Client: What is the target, and where is its site?

Consultant: It is a UPF0149 family protein from Litorivicinus lipolyticus. The site stretches across several helices and loops, mixing hydrophobic patches with many acidic side chains.

Client: The target sequence is MLTIKKLGLKWDDAAASTEEALDFPGLHGYVCANLSSPQPWDDRRVADEAWGEAAPDDMVEVATSLATRLDERLSAGDTPWIPAALEAPTEDYHPLQEWAVGYLERVFADDGAWFEERDESVAQALVPLMVLSGLFEEEEDMAELMADTPNVDRMAKDVPDLVVDLYGIIHLGPDQD

The starting design, a 63-residue minibinder, is DDDFGGLSKEELIKLFAANSHLSPKTRKELNKERSERYAGIYLFRLPPIRMYLDILRGTYVPP

A model of the two together, with the target as the first chain:
Amino acid sequence: MLTIKKLGLKWDDAAASTEEALDFPGLHGYVCANLSSPQPWDDRRVADEAWGEAAPDDMVEVATSLATRLDERLSAGDTPWIPAALEAPTEDYHPLQEWAVGYLERVFADDGAWFEERDESVAQALVPLMVLSGLFEEEEDMAELMADTPNVDRMAKDVPDLVVDLYGIIHLGPDQD
Amino acid sequence: DDDFGGLSKEELIKLFAANSHLSPKTRKELNKERSERYAGIYLFRLPPIRMYLDILRGTYVPP
Repeated sequence: MLTIKKLGLKWDDAAASTEEALDFPGLHGYVCANLSSPQPWDDRRVADEAWGEAAPDDMVEVATSLATRLDERLSAGDTPWIPAALEAPTEDYHPLQEWAVGYLERVFADDGAWFEERDESVAQALVPLMVLSGLFEEEEDMAELMADTPNVDRMAKDVPDLVVDLYGIIHLGPDQD
Repeated sequence: DDDFGGLSKEELIKLFAANSHLSPKTRKELNKERSERYAGIYLFRLPPIRMYLDILRGTYVPP
């Protein structure tokens, strides 16, 4: 099985031929969200969606290998390593922002399934990822949260724990024990 | 599990950032499209966002 280094470089090298694919930090977030989802998609679908179109077979294999590794950690209650500096995104490009975008892309693809039970703990846990993603910066309350850099920095440092918590709440819910 | 290929975690993070295929302009354009697509979801999640604001301000009162 390829190292995490080789998986990430293989993905980004192949993605150089397209402008639609998530970069590797984005893929990593997308896969984390898929594993946590109430209705996880199979690896082909995950790869195709992260690629932006039908993914080459070797990219499906990259996504599958990444998913296997992340599922081993998440199912054991262990925090995953996040391929991004855990700090407030303050530059034009920051991998943690792209990671959060990838995660939320998968969450929002479920037509609200993450929220059908109206579990406030899930919605609360997603707010830091919404902040880190930058996708809601035009909303007044979100802009206020984003402006508090020390607080955003704390949110960034919480990401590995949030991933584990969301996996446990959503994926392993009472009906799956 | 997370075999870093002989690099520190910090070195590998920098490597992935440098090898991203997306230009800053392309990334910004994609994220703007996402923001527009997801604007309606924000309205469904307003109470949890306001809870975080109250905590930040020191005014949170549990329901």

How are its mutations judged?

Consultant: Every structure, and every verdict that binding rises, falls or holds, is computed rather than measured.

Client: What is the predicted net effect on binding of p.Asp1Gly with p.Met51Leu in the starting design?

Consultant: A net loss. The binder's loop residue Asp1 originally forms a salt bridge with target Arg73, and Met51, in the second helix, rests against target Gln124. Glycine removes the charge and leucine adds branching, but the variant has no reliable pose to show which matters. The starting design remains the best design so far.

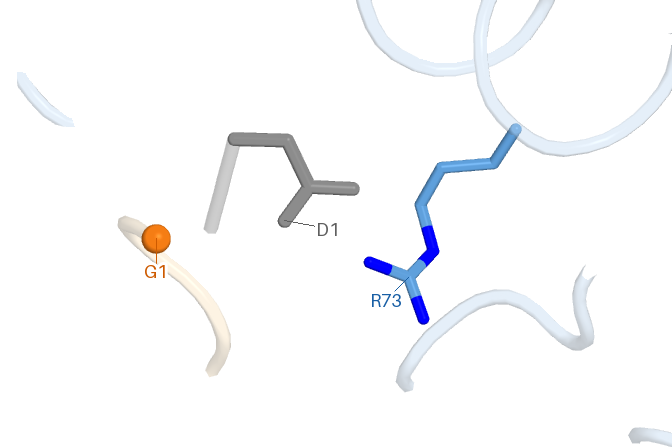
Binder mutation p.Asp1Gly near target Arg73, with the old side chain gray, the new one orange and target residues blue. Each close-up shows one of several predicted models, with close polar atoms joined by dashes; the discussion ignores those that don't recur across predictions.

Client: True or false: p.His21Lys is predicted to outperform the best design so far.

Consultant: False, it should underperform. The binder's loop residue His21 nestles among target Ala15, Ala16, Ala21 and Asp23 and hydrogen-bonds to the Ala21 backbone. Lysine only grazes Ala16, and the binder shifts. A compact ring probably suits this spot better than a flexible chain.

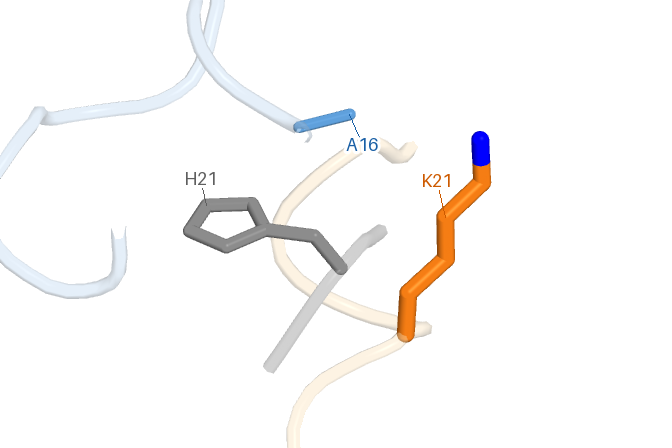
Binder p.His21Lys beside target Ala16, with the old binder laid onto the new pose.

Client: Does p.Phe16Trp with p.Tyr38Leu make this a weaker binder?

Consultant: Yes, it is predicted to be weaker. Phe16, in the binder's first helix, sits among target Ile4, Lys5, Gly8, Leu9, Phe24, Trp81 and Pro83. In a shifted pose, the larger tryptophan leaves Ile4, Lys5, Leu9 and Trp81 and reaches toward Tyr93 and Pro95. In the second helix, leucine keeps Tyr38's contacts with target Phe108 and Phe136 but loses its hydrogen bond to Glu105. Either change could be responsible.

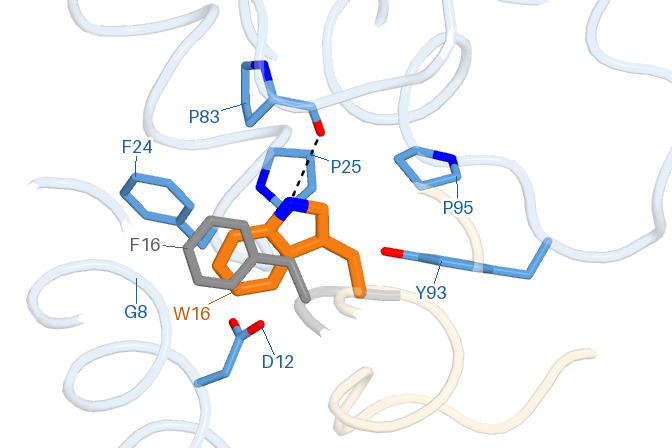
Binder p.Phe16Trp among target Gly8, Phe24, Pro83, Tyr93 and Pro95.

Client: Where does p.Asp2Gln with p.Asp3Ser and p.Ser35Gln stand against the best design so far?

Consultant: Far behind in predicted binding. In the binder's opening loop, Asp2 has no lasting contact, while Asp3 pairs backbone to backbone with target Ile4. Ser35, in the second helix, hydrogen-bonds to the backbone of target Leu135. Glutamine might crowd that spot, but the variant's placement is too uncertain to tell.

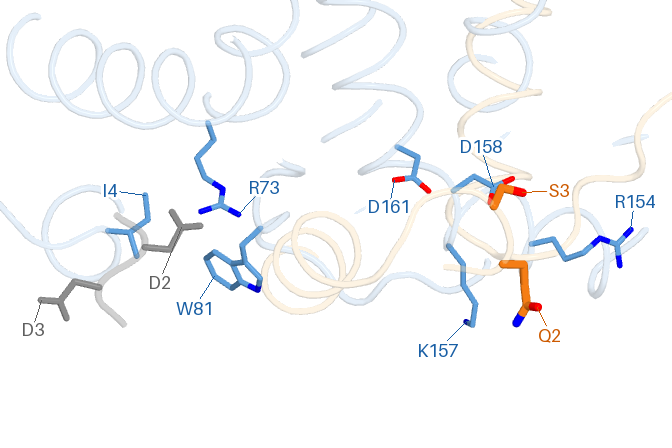
Binder p.Asp3Ser and p.Asp2Gln laid onto the earlier pose, near target Ile4, Arg73 and Trp81.

Client: What net effect is expected from p.Leu56Glu?

Consultant: Essentially none, so it is not kept. Leu56, late in the binder's second helix, lies against target Asp148 and Asn151, whereas glutamate makes no lasting contact. Leucine probably gains little from such polar neighbours, and binder Arg50 picks up a salt bridge with target Glu144 that may compensate.

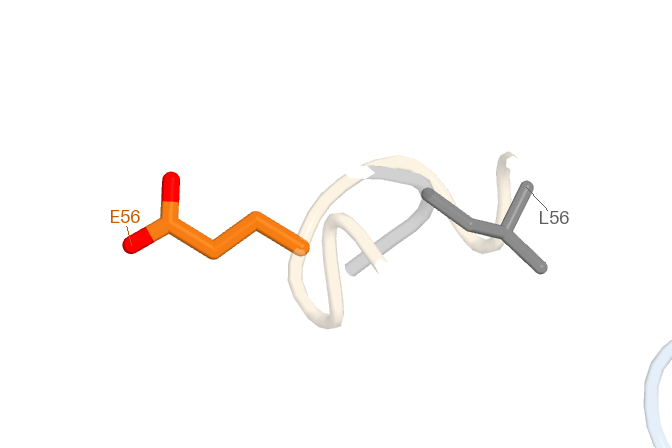
Binder p.Leu56Glu, with the old binder laid onto the new pose and no target residue close enough to draw.

Client: True or false: p.Tyr38Lys with p.Met51Ile should outperform the best design so far.

Consultant: False, it is predicted to do much worse, with no dependable pose. Lysine could in principle pair with target Glu105, but it lacks the ring that binder Tyr38 lays against target Phe108 and Phe136. Isoleucine also changes the shape facing target Gln124. Both Tyr38 replacements fit a preference for tyrosine, though neither comes alone.

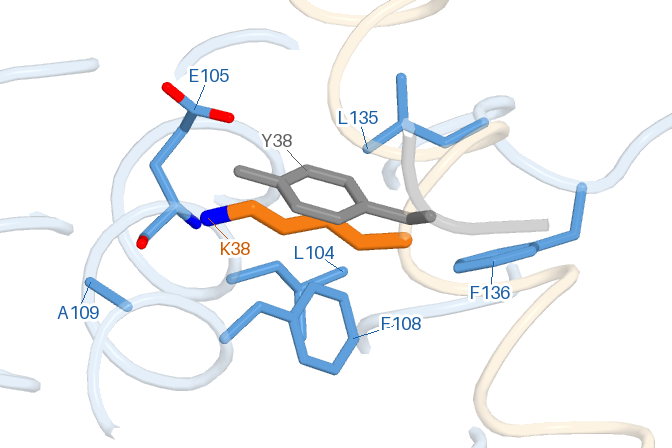
Binder p.Tyr38Lys laid onto the earlier pose, near target Glu105, Phe108 and Phe136.

Client: Does p.Arg37Asn with p.Ile49Arg weaken binding?

Consultant: Yes, the prediction is much weaker. Both sit in the binder's second helix, where Arg37 forms a salt bridge with target Glu105 and Ile49 presses against target Val127 and Met142. The variant cannot be placed with confidence. Removing a charge pair and putting a charge on a hydrophobic patch are both plausible costs.

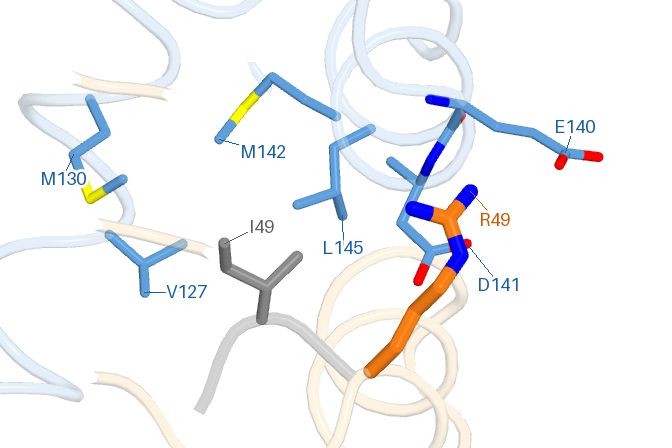
Binder p.Ile49Arg laid onto the earlier pose, near target Val127, Asp141 and Met142.

Client: Where does p.Phe16Trp with p.Arg34His stand?

Consultant: Far behind the best design so far in the predictions, and without a trustworthy pose. Arg34, in the binder's second helix, lies along target Val101 and Leu135 and forms a salt bridge with Glu105. Histidine is shorter and mostly neutral. Tryptophan may also overfill Phe16's pocket, but the two effects cannot be separated.

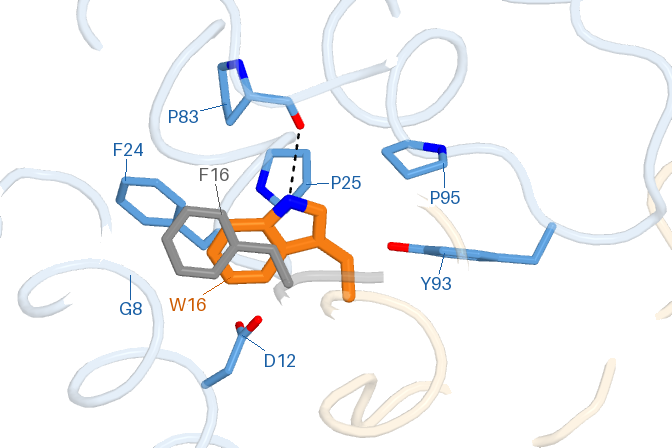
Binder p.Phe16Trp with target Gly8, Asp12, Phe24, Pro83 and Tyr93.

Client: What is the computed net effect of p.Asp1Lys, p.Ser20Ala and p.Arg34Thr together?

Consultant: A large loss. Lysine reverses the charge facing target Arg73, alanine removes the loop hydroxyl that hydrogen-bonds to target Asp23, and threonine cannot reproduce Arg34's salt bridge with target Glu105. No credible pose emerges, so the blame stays unassigned, although both designs lacking Arg34 fare badly.

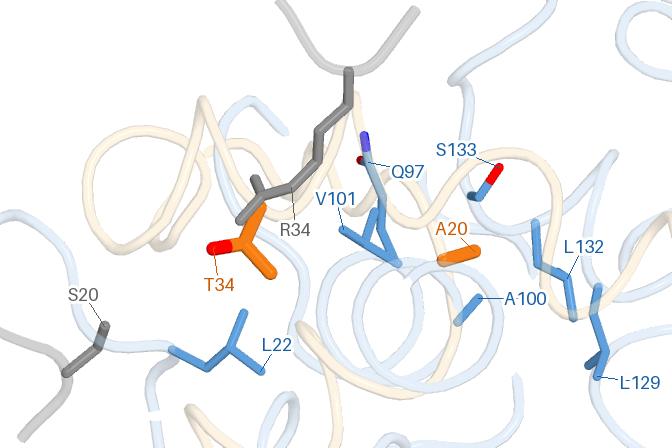
Binder p.Ser20Ala and p.Arg34Thr laid onto the earlier pose, near target Leu22, Gln97, Val101 and Ser133.

Client: True or false: p.Leu12Asp is expected to beat the best design so far.

Consultant: False, it is expected to underperform. Leu12, in the binder's first helix, leans on target Lys5 and Trp81. Aspartate might seem a partner for that lysine, but the variant's pose is uncertain. The spot probably needs a nonpolar side chain against the tryptophan ring and the lysine's hydrocarbon stem.

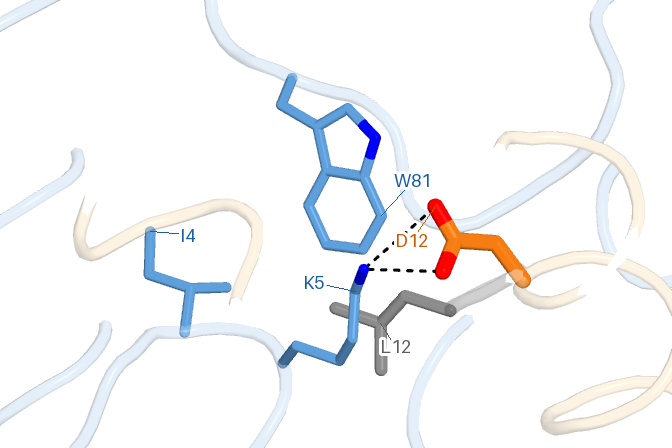
Binder p.Leu12Asp near target Ile4, Lys5 and Trp81.

Client: Does p.Ile13Ala with p.Arg50His give a weaker binder?

Consultant: Yes, weaker by prediction, with no settled pose. Ile13, in the binder's first helix, covers target Trp81, Pro83, Ala84 and Ala85, and alanine offers much less surface. In the second helix, histidine probably gives up Arg50's salt bridge with target Asp141. Either could explain the drop.

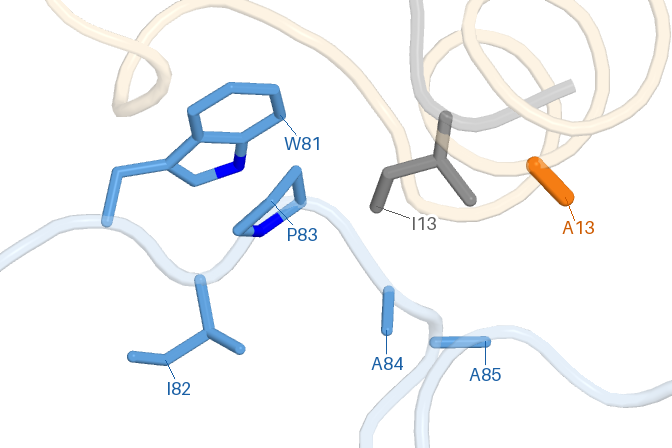
Binder p.Ile13Ala laid onto the earlier pose, beside target Trp81, Pro83, Ala84 and Ala85.

Client: Where does p.Asp2Glu with p.Pro48Tyr and p.Leu56Glu stand?

Consultant: Ahead in predicted binding, so this becomes the best design so far, with all three mutations carried forward. Binder Pro48 touches target Ala123 and Gln124, and tyrosine extends that contact to Glu120. Replacing proline may also steady the second helix. Glu2 merely brushes target Thr3, while Glu56 sits against the like charge of target Asp148. Since p.Leu56Glu alone makes little difference, Tyr48 is a plausible contributor, but it is not isolated.

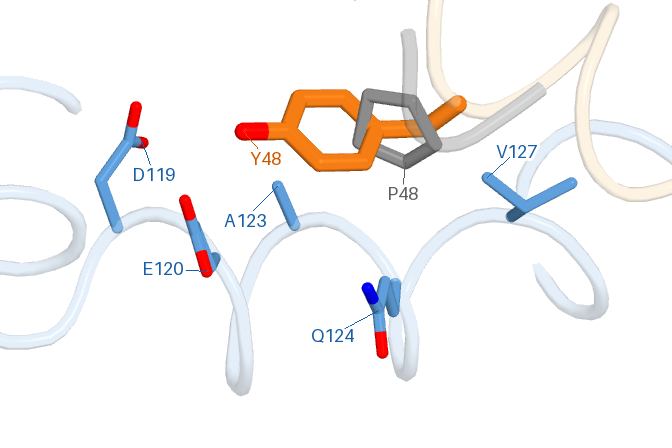
Binder p.Pro48Tyr beside target Glu120, Ala123 and Gln124.

Client: What net effect is predicted from adding p.Asp1Asn and p.Arg45Met?

Consultant: A large gain, and both carry into the new best design so far. Binder position 1 now has no stable contact as either aspartate or asparagine. In the second helix, Arg45 lies against target Phe115 and Met130, and methionine keeps both while adding Ala123. Binder Phe44 also comes to touch target Phe115. An uncharged chain likely suits this hydrophobic patch, though the credit belongs to the pair.

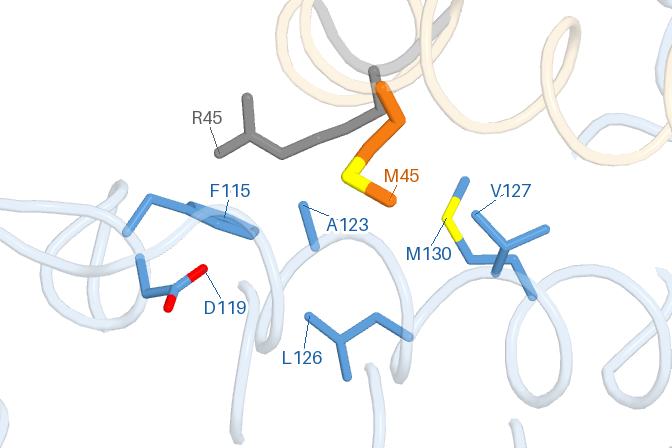
Binder p.Arg45Met among target Phe115, Ala123, Val127 and Met130.

Client: True or false: p.Gly5Gln with p.Leu7Trp and p.Arg37His should outperform that design.

Consultant: False, it is predicted to underperform. In the binder's opening loop, Gly5 skims target Thr3 and Lys5, whereas glutamine hydrogen-bonds to the Ile82 backbone and touches Leu86. Tryptophan retains Leu7's contact with target Lys5. However, histidine loses Arg37's salt bridge with target Glu105, and binder Asp3 loses its backbone pairing with target Ile4. Those losses may outweigh the additions.

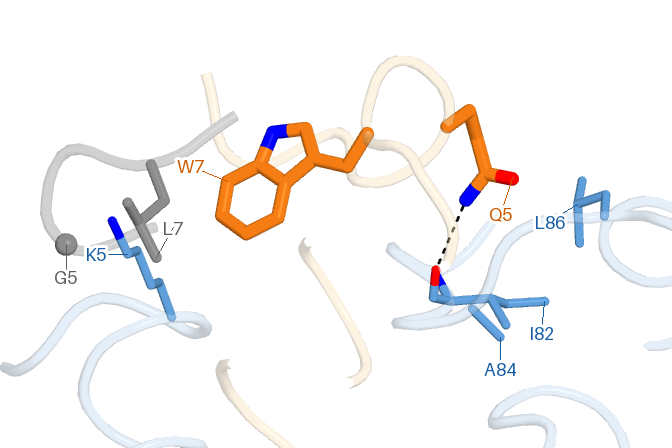
Binder p.Gly5Gln and p.Leu7Trp near target Lys5, Ile82 and Leu86, with the old binder laid onto the new pose.

Client: Does p.Lys9Gln weaken binding?

Consultant: Yes, modelled binding is weaker. Lys9, in the binder's first helix, lies against target Trp81, while glutamine touches Ala85 instead. Binder Leu7 and Leu12 also leave target Lys5, and the backbone pairing with target Ile4 disappears. Lysine's long, positively charged chain may suit the aromatic ring and help seat this end.

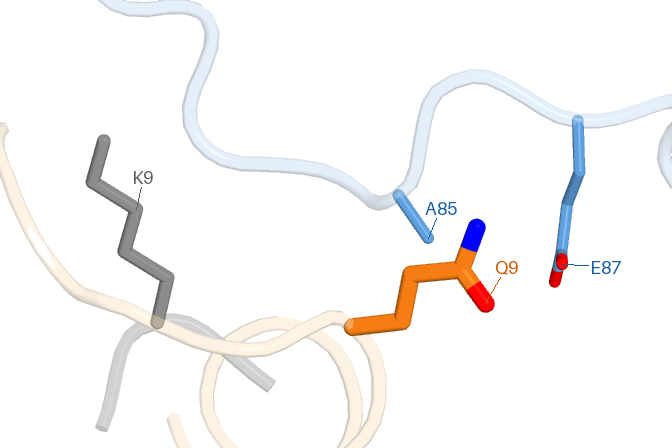
Binder p.Lys9Gln near target Ala85 and Glu87, with the old binder laid onto the new pose.

Client: Where does p.Leu30Lys stand against the best design so far?

Consultant: Behind it in the predictions. Leu30, in the binder's second helix, hardly reaches target Glu19, and lysine adds a hydrogen bond to that residue's backbone. Yet binder Asp3, Lys9 and Leu12 lose contacts with target Ile4, Trp81 and Lys5 respectively. The local contact does not explain the decline, though those distant losses might.

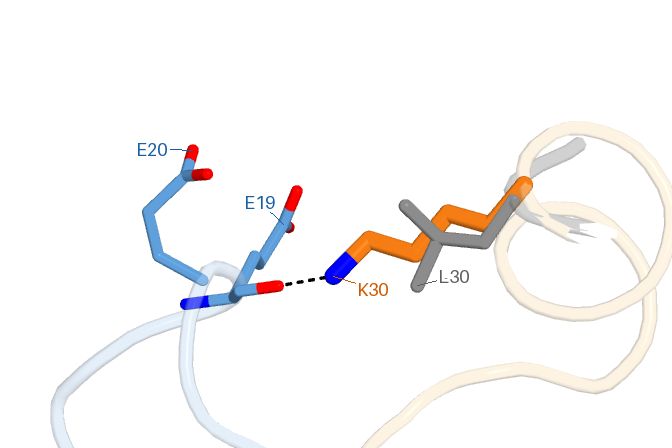
Binder p.Leu30Lys beside target Glu19 and Glu20.

Client: What is the expected net effect of p.Arg27Ala?

Consultant: A net gain, so it is kept. Arg27, early in the binder's second helix, forms a salt bridge with target Glu98, hydrogen-bonds to Gln97 and the Asp92 backbone, and touches Tyr93. Alanine only grazes Glu98, so local contacts do not account for the gain. Binder Asp3 does add bonds to the backbone of target Ile4 and Lys5, so perhaps the smaller residue lets the binder settle better.

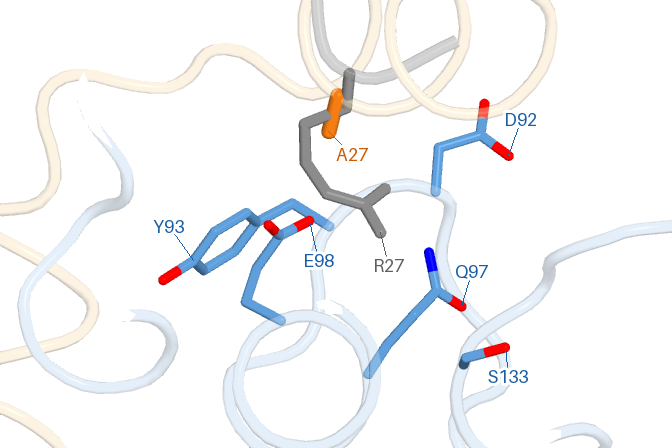
Binder p.Arg27Ala near target Asp92, Tyr93, Gln97 and Glu98.

Client: Which design is best overall?

Consultant: The one carrying p.Asp1Asn, p.Asp2Glu, p.Arg27Ala, p.Arg45Met, p.Pro48Tyr and p.Leu56Glu. It is predicted to bind far better than the start, with a confidently modelled interface.

Its sequence is NEDFGGLSKEELIKLFAANSHLSPKTAKELNKERSERYAGIYLFMLPYIRMYLDIERGTYVPP

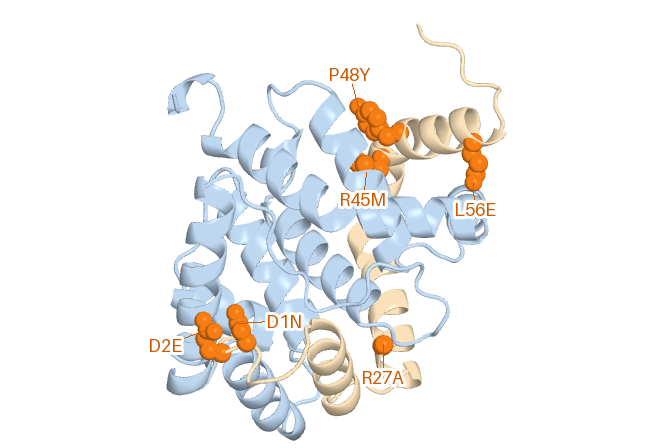
The whole final complex, with the target pale blue, the binder pale orange and side chains that differ from the start as orange spheres.

Client: What does this target want from a binder?

Consultant: The predictions favor two extended contact areas. In one, binder Leu12, Ile13 and Phe16 supply hydrophobic surface around target Lys5 and Trp81, helped by Lys9's long chain, while Asp3 pairs with the target backbone and His21 tucks its ring beside target Ala21. Single mutations support the choices at 9, 12 and 21.

In the other, the binder's second helix offers aromatic Tyr38 to target Phe108 and Phe136, nonpolar Met45 and Ile49 to the patch around target Phe115, Val127 and Met130, and Tyr48's broad ring to target Glu120 and Ala123. Binder Arg34 and Arg37 pair with target Glu105, and Arg50 and Arg57 with target Asp141 and Glu144. These preferences are less certain, resting on combined mutations or on contacts alone. Binder position 56 tolerates leucine or glutamate, and 27 favors alanine over arginine.

The predictions argue against charges at binder positions 12 and 49, extra bulk at 16, shorter replacements for the arginines facing target Glu105, and new polar contacts that come at the expense of the hold around target Ile4, Lys5 and Trp81.